Reading the interface of a minibinder against segregation and condensation protein B

The surface covered by the binder was a largely helical patch of segregation and condensation protein B from Eubacteriaceae, with aromatic and aliphatic side chains bordered by polar ones. The binder was a helical miniprotein of 92 residues. Nothing here was made or assayed, so all structures and outcomes are predictions.

Target sequence: MNEKDKKSIIESILFAMGEPVSLGELSQALEEDSTSVKKTIQELMDEYKDAGRGVRIKQMNNRYQMCTDPQNYEFIHKLLYEKNKASLSQASLETLAIIAYKQPVTRVEIEALRGVKSSSSIQTLLDRNLIKEGGRLDAPGKPMLFETTVEFLKYSNITNIKELPSYDEFVNGIQEKIVEK

Starting binder sequence: DDDDELIEALREIIKRILRIIRRARRGGRKLTKEENKRLFQLFLFFFALLSQLSDKDEKKEAREKYNDYFSSDDDDDDSELFRFFRRRFIFR

Predicted complex (target, then binder):
């Protein structure tokens, strides 16, 4: 299979999936080793960037996703803004923070940490595609687990969940400042 | 007590948030992309730490202090910058 055919197949998969696709999934689909597939994807990414197209291929760890050129965000945002007018409420931000730092988590765990019912906040975050259902806890009732999405990474303007402030490192750093004083 | 450390961390986060907002306001400028990114991360971090408080009264007090900082008419321009920051990250 030549490189042009591999690039065509990768483009089609990334376009059709709409979600991040792992290097392993692409390698299986192409029946090629991951080193070869990664090289082909990198070339394809460079071609999109060099051509100045309105579409890009974004890499997040070993996952790849078709996305829009960030420079066009203002135009896309204008079109979508009137349909999705509200910023996230404080309740939704609080719920999102718990999921982002504690994922995978159940609704009961979220409610315990917040001290209030959270079904409305969870539904808002699901509707905005900032969180998703990520399986079920192996416990009585098999409650649903929630986790953040790639859209959350875009919303927060980070490429990796680890770019969020480290809970332990921040708390330890504050203790060191107090002691040094 | 672990809650004492968390409360100090929450205070420090609020100070960092306000420092970023007030620096931009003093300069008569809008927040940069990096400042917006950092503010959003600090807000998430604040609520993550808030969720870790074990004492319900302390959790309520910390939440009230957050509301006072960002809902007070005393700092209307700071509130507008905060709302502008949140709207900046609305994306479908």
């Amino acid at each position: 299979m030549n490189e042009k055919d591999k690039k065509s197949i990768i483009e089609s998969i990334l376009f059709a999936m709409g979600e991040p696709v792992s290097l392993g999934e692409l390698s299986q689909a192409l029946e090629e080793d991951s080193t070869s597939v990664k090289k082909t994807i990198q070339e394809l990414m460079d071609e999109y960037k060099d051509a100045g197209r309105g579409v890009r291929i974004k890499q997040m760890n070993n996952r790849y996703q078709m996305c829009t050129d960030p420079q066009n965000y203002e135009f896309i945002h204008k079109l979508l803004y009137e349909k999705n007018k509200a910023s996230l409420s404080q309740a939704s931000l609080e719920t999102l923070a718990i999921i982002a730092y504690k994922q995978p988590v159940t609704r009961v765990e979220i409610e315990a940490l917040r001290g209030v019912k959270s079904s409305s906040s969870i539904q808002t975050l699901l509707d905005r595609n900032l969180i998703k259902e990520g399986g079920r806890l192996d416990a009585p009732g098999k409650p649903m687990l929630f986790e953040t999405t790639v859209e959350f990474l875009k919303y927060s303007n980070i490429t990796n969940i680890k770019e969020l402030p480290s809970y332990d490192e921040f708390v330890n750093g504050i203790q060191e400042k107090i002691v040094e004083k | 007590d672990d809650d004492d450390e968390l409360i100090e961390a929450l205070r420090e986060i609020i100070k960092r948030i306000l420092r970023i907002i007030r620096r931009a306001r003093r300069g008569g400028r809008k927040l940069t992309k990096e400042e917006n990114k950092r503010l959003f991360q600090l807000f998430l971090f604040f609520f993550a730490l808030l969720s870790q408080l074990s004492d319900k009264d302390e959790k309520k007090e910390a939440r009230e202090k957050y509301n006072d900082y960002f809902s007070s008419d005393d700092d209307d321009d700071d509130s507008e910058l905060f709302r502008f920051f949140r709207r900046r990250f609305i994306f479908r």

The binder's second helix lay across this patch, flanked by its first and third helices. Each candidate was built from, and compared with, the best design so far, called the reference.

The first candidate combined G27E, K37M and I90Y, and it ranked better. Binder Lys37 had formed a salt bridge with target Glu163, whereas methionine rested against target Asn157. Position 27 made no lasting contact either way, and Tyr90 lost the faint contacts of Ile90. The gain could not be assigned to one substitution, but all three entered the reference.

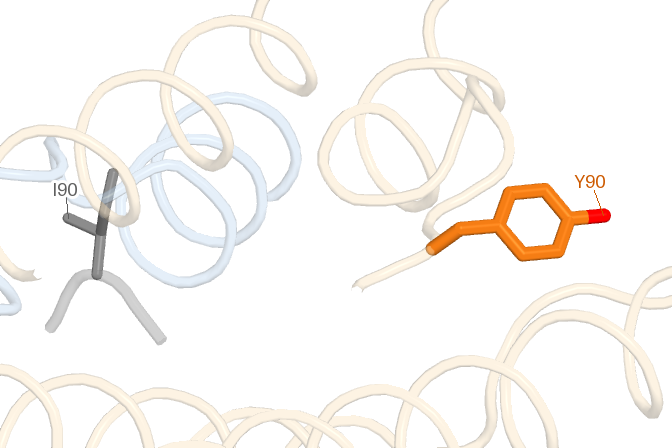
I90Y, with the old side chain gray and the new one orange; target residues, blue in these close-ups, are too distant to appear here. These views use one predicted model apiece and draw its polar contacts as dashes; the text counts only contacts that most of the models share.

E5Y with L44R was expected to reduce affinity sharply. Binder Glu5 had only grazed target Tyr167, but Leu44 had nestled against target Leu96, Ala97 and Phe152. The candidate had no reliable placement on the target. Putting a charge into that nonpolar site was the likelier cause, although the pair was not separated.

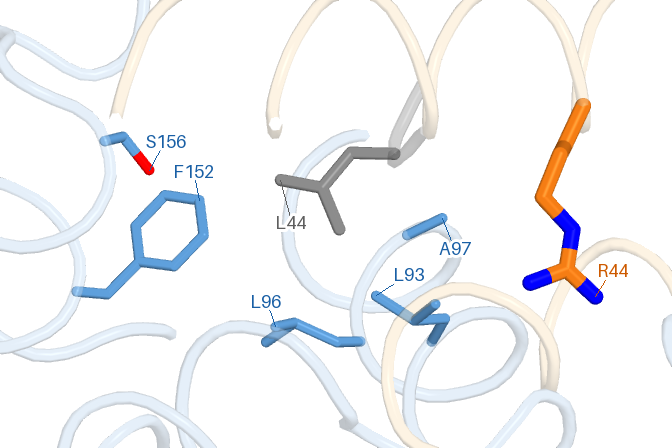
L44R overlaid on the earlier pose, near target Leu96, Ala97 and Phe152.

S79R left the ranking about the same and was not kept. The binder shifted, but neither serine nor arginine at this fourth-helix position held on to the target.

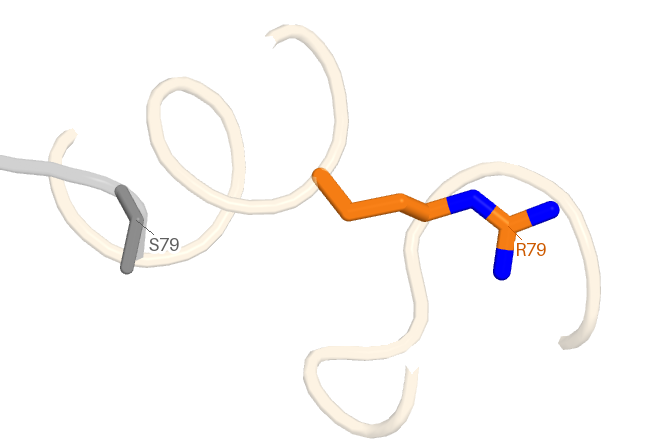
S79R, with no target residue close enough to draw.

Together, R11H, A48I and N67L came out far behind in the prediction, with no dependable binding mode. In the reference, Arg11 had no regular partner, Asn67 brushed target Gln90, and Ala48 sat against target Tyr101. A branched isoleucine may have been too bulky beside that ring, though the other substitutions could have contributed.

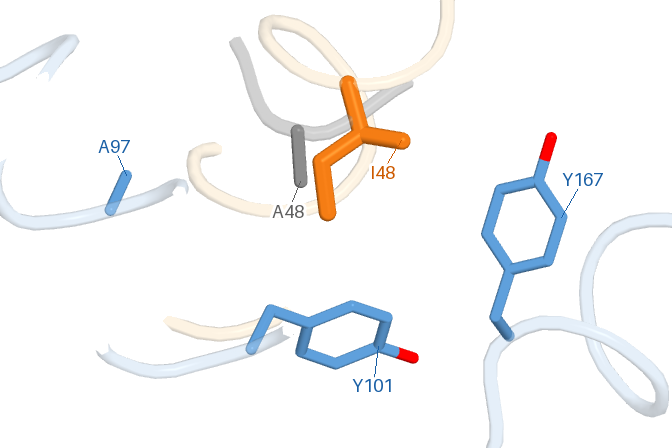
A48I beside target Ala97, Tyr101 and Tyr167.

A48S with L49K also ranked far worse, and its placement was uncertain. Binder Ala48 and Leu49 had offered nonpolar surfaces to target Tyr101 and Tyr167. A hydroxyl and a charged amine are costly to shield from water without hydrogen-bond partners, so either could have spoiled the fit.

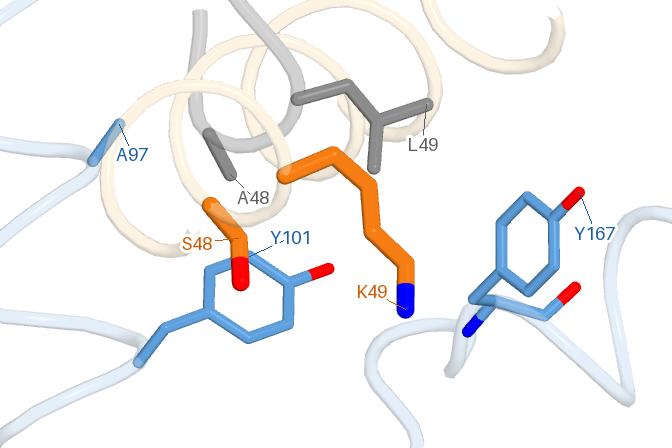
A48S and L49K near target Ala97, Tyr101 and Tyr167.

On its own, Y66I was expected to reduce affinity greatly. Tyr66, on the binder's third helix, had leaned against target Gln90, and without it the complex could not be modelled with confidence. Isoleucine perhaps lacked the reach of the flat ring, or supported the binder's own fold less well.

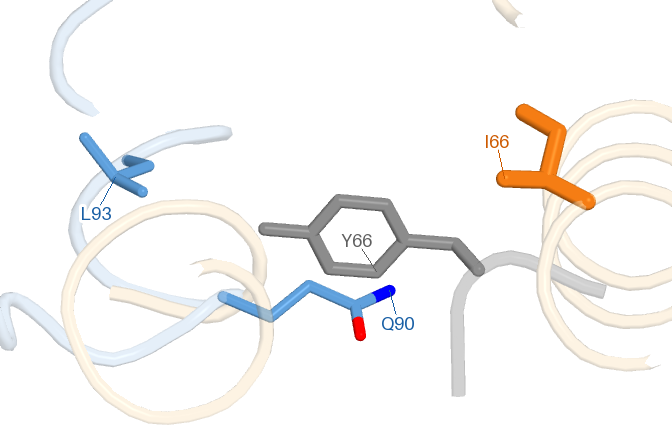
Y66I overlaid on the earlier pose, near target Gln90 and Leu93.

The candidate carrying L44I fell far behind in the prediction and had no trustworthy pose. Isoleucine is as large and as hydrophobic as leucine, but branches closer to the backbone and suits a helix less well. With the arginine result, this suggested that the site formed by target Leu96, Ala97 and Phe152 selected for shape as well as nonpolar character.

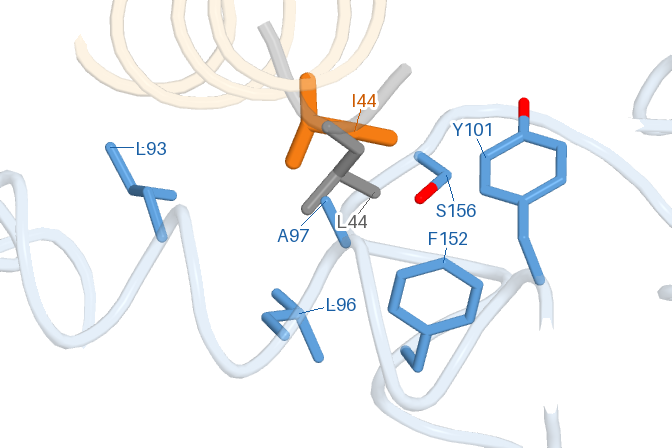
L44I among target Leu93, Leu96, Ala97 and Phe152.

F40Y ranked far worse, leaving the binder's position unresolved. Binder Phe40 had been surrounded by target Leu93, Leu96, Phe152, Tyr155 and Ser156. Tyrosine adds only a hydroxyl, so the pocket probably had no room or no partner for a polar tip.

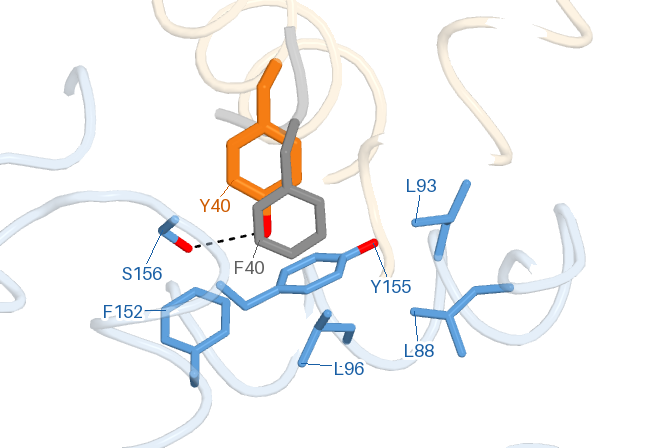
F40Y among target Leu93, Leu96, Phe152 and Tyr155.

Pairing S51M with R63L was expected to reduce affinity, and no convincing complex emerged. Binder Ser51 had fitted against target Ile98 and Leu113. Binder Arg63 had made a salt bridge to target Glu94 and a hydrogen bond to the backbone of target Arg114. Leucine could supply neither, and methionine may have crowded the serine's space. The reference was still the first candidate.

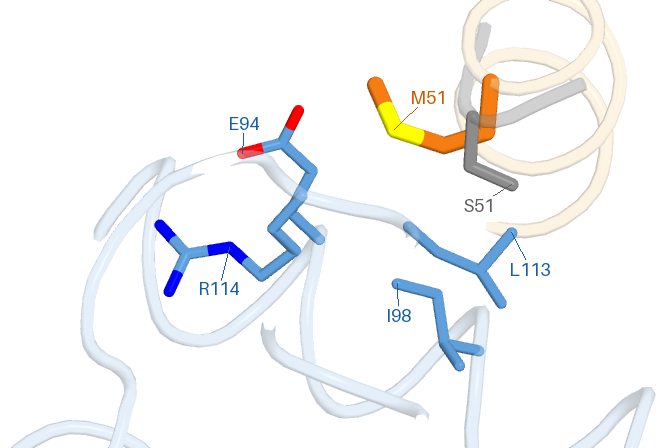
S51M overlaid on the earlier pose, near target Glu94, Ile98, Leu113 and Arg114.

M37Q and D78E came out ahead in the prediction, and both were carried forward. Binder Gln37 lay against target Asn157 as methionine had, while position 78 stayed out of contact. An amide plausibly suited this polar edge, but the contacts alone did not explain the gain.

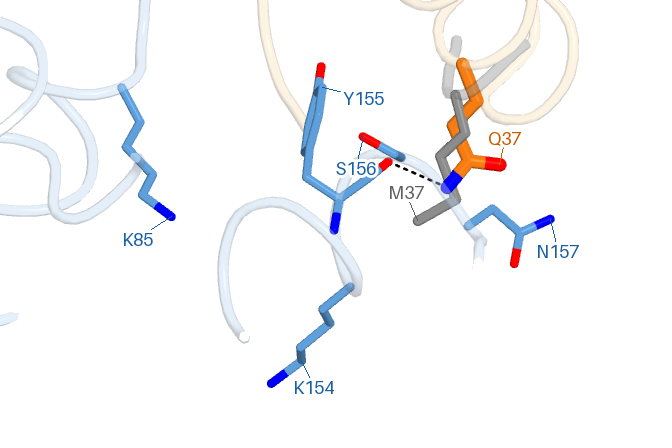
M37Q near target Tyr155, Ser156 and Asn157.

F85K was expected to enhance affinity and joined the reference. Neither side chain at this binder loop position engaged the target consistently, and the pose moved. Trading an exposed ring for a soluble lysine may have helped the loop indirectly.

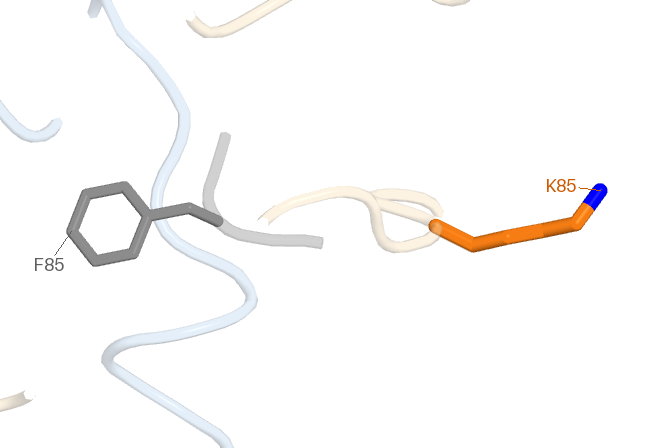
F85K, with no target residue within drawing range.

The combination of R16E, Q41R and R92S finished about level and was set aside. As the binder shifted, position 16 lost its contact with target Phe170, while Ser92 gained one with target Cys67. Binder Arg41 preserved the hydrogen bond from Gln41 to the backbone of target Ser156. Gains and losses may have cancelled, or all may have been small.

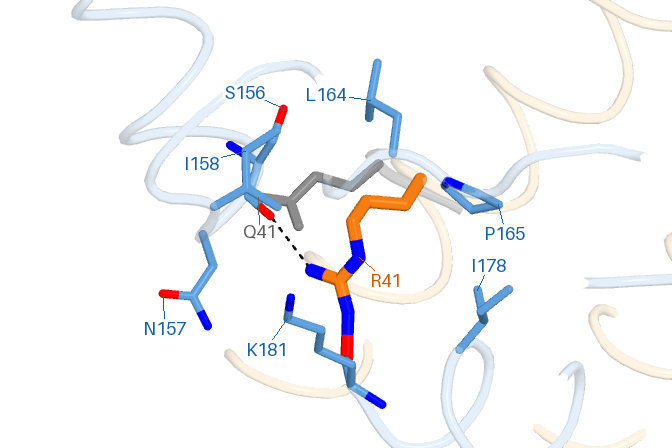
Q41R near target Ser156, Asn157 and Pro165.

Y90L made no real difference to predicted affinity, so tyrosine stayed. The pose changed, but neither residue had a stable target partner, suggesting that the ring was dispensable at this stage.

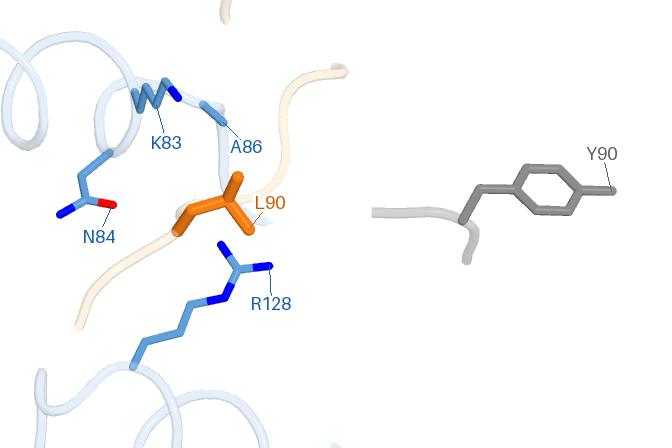
Y90L near target Lys83, Asn84, Ala86 and Arg128.

With L81F, the ranking again held steady. Binder position 81 remained clear of the target, although a shift brought binder Tyr90 against target Ile76 and Leu80. These added contacts brought no predicted advantage, and leucine was retained.

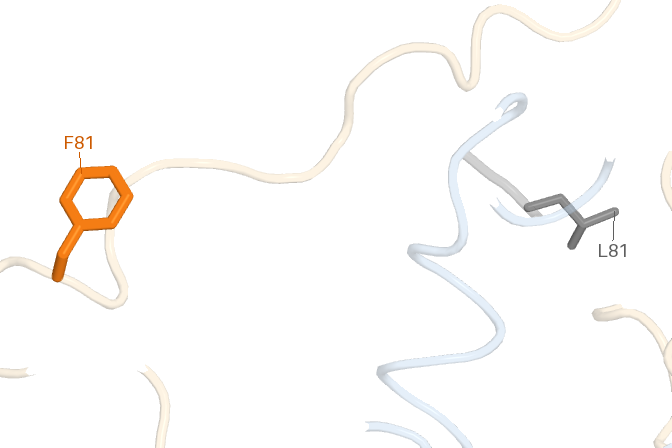
L81F, with no target residue near enough to show.

F40V, L42F and N67D together ranked worse. In a shifted pose, binder Val40 still met target Tyr155 and Ser156 but no longer reached Leu93, Leu96 or Phe152. Binder Phe42 only skimmed target Phe170, and Asp67 lost the hydrogen bond that Asn67 had made to target Gln90. An underfilled pocket was a reasonable explanation, though it was not isolated.

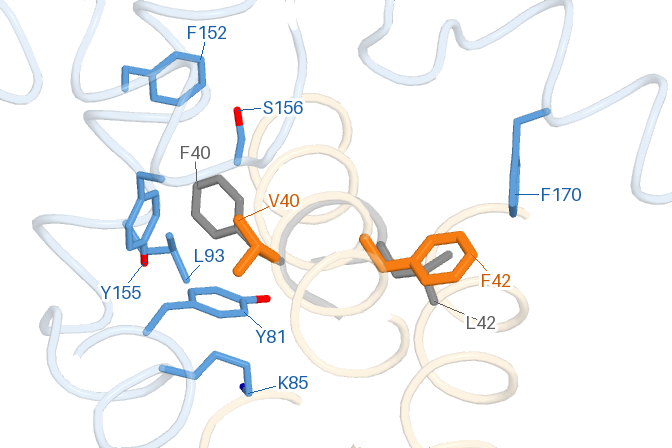
F40V and L42F near target Leu93, Phe152, Tyr155 and Phe170.

A candidate with R19D, L39E and Q41W came out far behind in the prediction. Binder Trp41 lay on target Pro165 but gave up the hydrogen bond to the Ser156 backbone. Asp19 lost a marginal contact with target Lys181, and position 39 had none before or after. The binder moved, bringing its Phe43 onto target Leu93 while its Glu12 and Arg16 left target Phe170 and its Phe45 left target Tyr167. The bulky indole may have displaced the helices, or the new charges may have unsettled them.

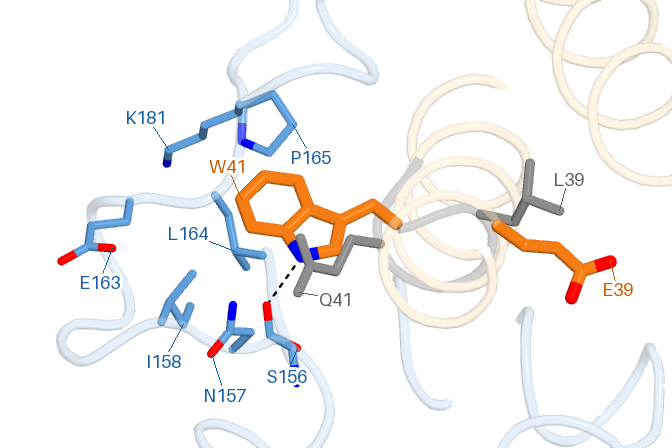
Q41W and L39E near target Ser156, Glu163 and Pro165.

F89Y ranked better and became the reference. Binder Phe89 had no persistent contact, whereas tyrosine settled against target His77 in an altered pose. The hydroxyl may have suited this more exposed setting. The gain came even though binder Arg86 approached the like-charged target Arg128.

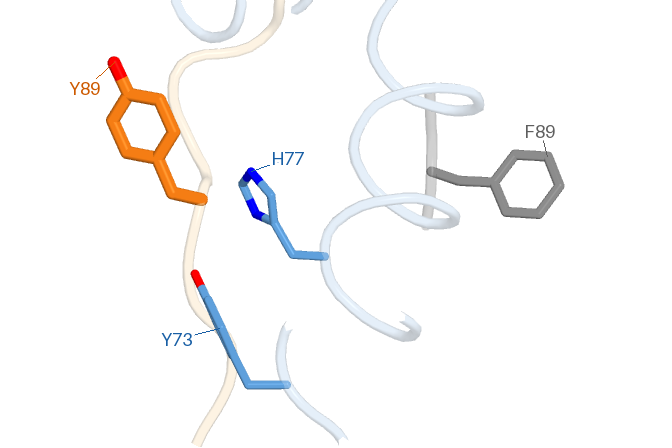
F89Y beside target Tyr73 and His77.

That candidate was the best design overall. It carried G27E, K37Q, D78E, F85K, F89Y and I90Y, ranked far better than the start, and had a confidently modelled interface.

Final binder sequence: DDDDELIEALREIIKRILRIIRRARREGRKLTKEENQRLFQLFLFFFALLSQLSDKDEKKEAREKYNDYFSSDDDDDESELFRFKRRRYYFR

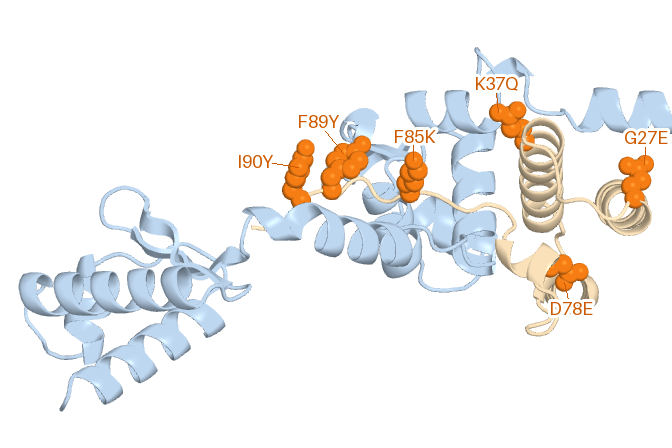
The final complex, with the target pale blue, the binder pale orange and the substituted side chains as orange spheres.

The predictions favored a closely fitted nonpolar face on the binder's second helix. The clearest preferences were phenylalanine at 40, against target Leu96, Phe152 and Tyr155, and leucine at 44, against target Leu96, Ala97 and Phe152. Small residues at 48 and 51 and leucine at 49 also appeared preferable, on evidence from combined substitutions only. Binder Phe45 and Phe47 completed this face, and the first helix covered target Phe170, but neither ring was varied.

Around that core, the predictions favored tyrosine at binder position 66 beside target Gln90 and, less certainly, polar partners: Arg63 for target Glu94, Asn67 for target Gln90, Gln37 for target Asn157, and glutamine or arginine at 41 for the target's Ser156 backbone. The binder's terminal loop, which in the final model spread from target Tyr73 to Arg128, benefited from lysine at 85 and tyrosine at 89. The changes to avoid were added charge, hydroxyls or altered branching in the core, and the loss of the ring at 66. Even substitutions that looked conservative carried a large predicted cost there, whereas the gains came from the rim and from positions outside the core.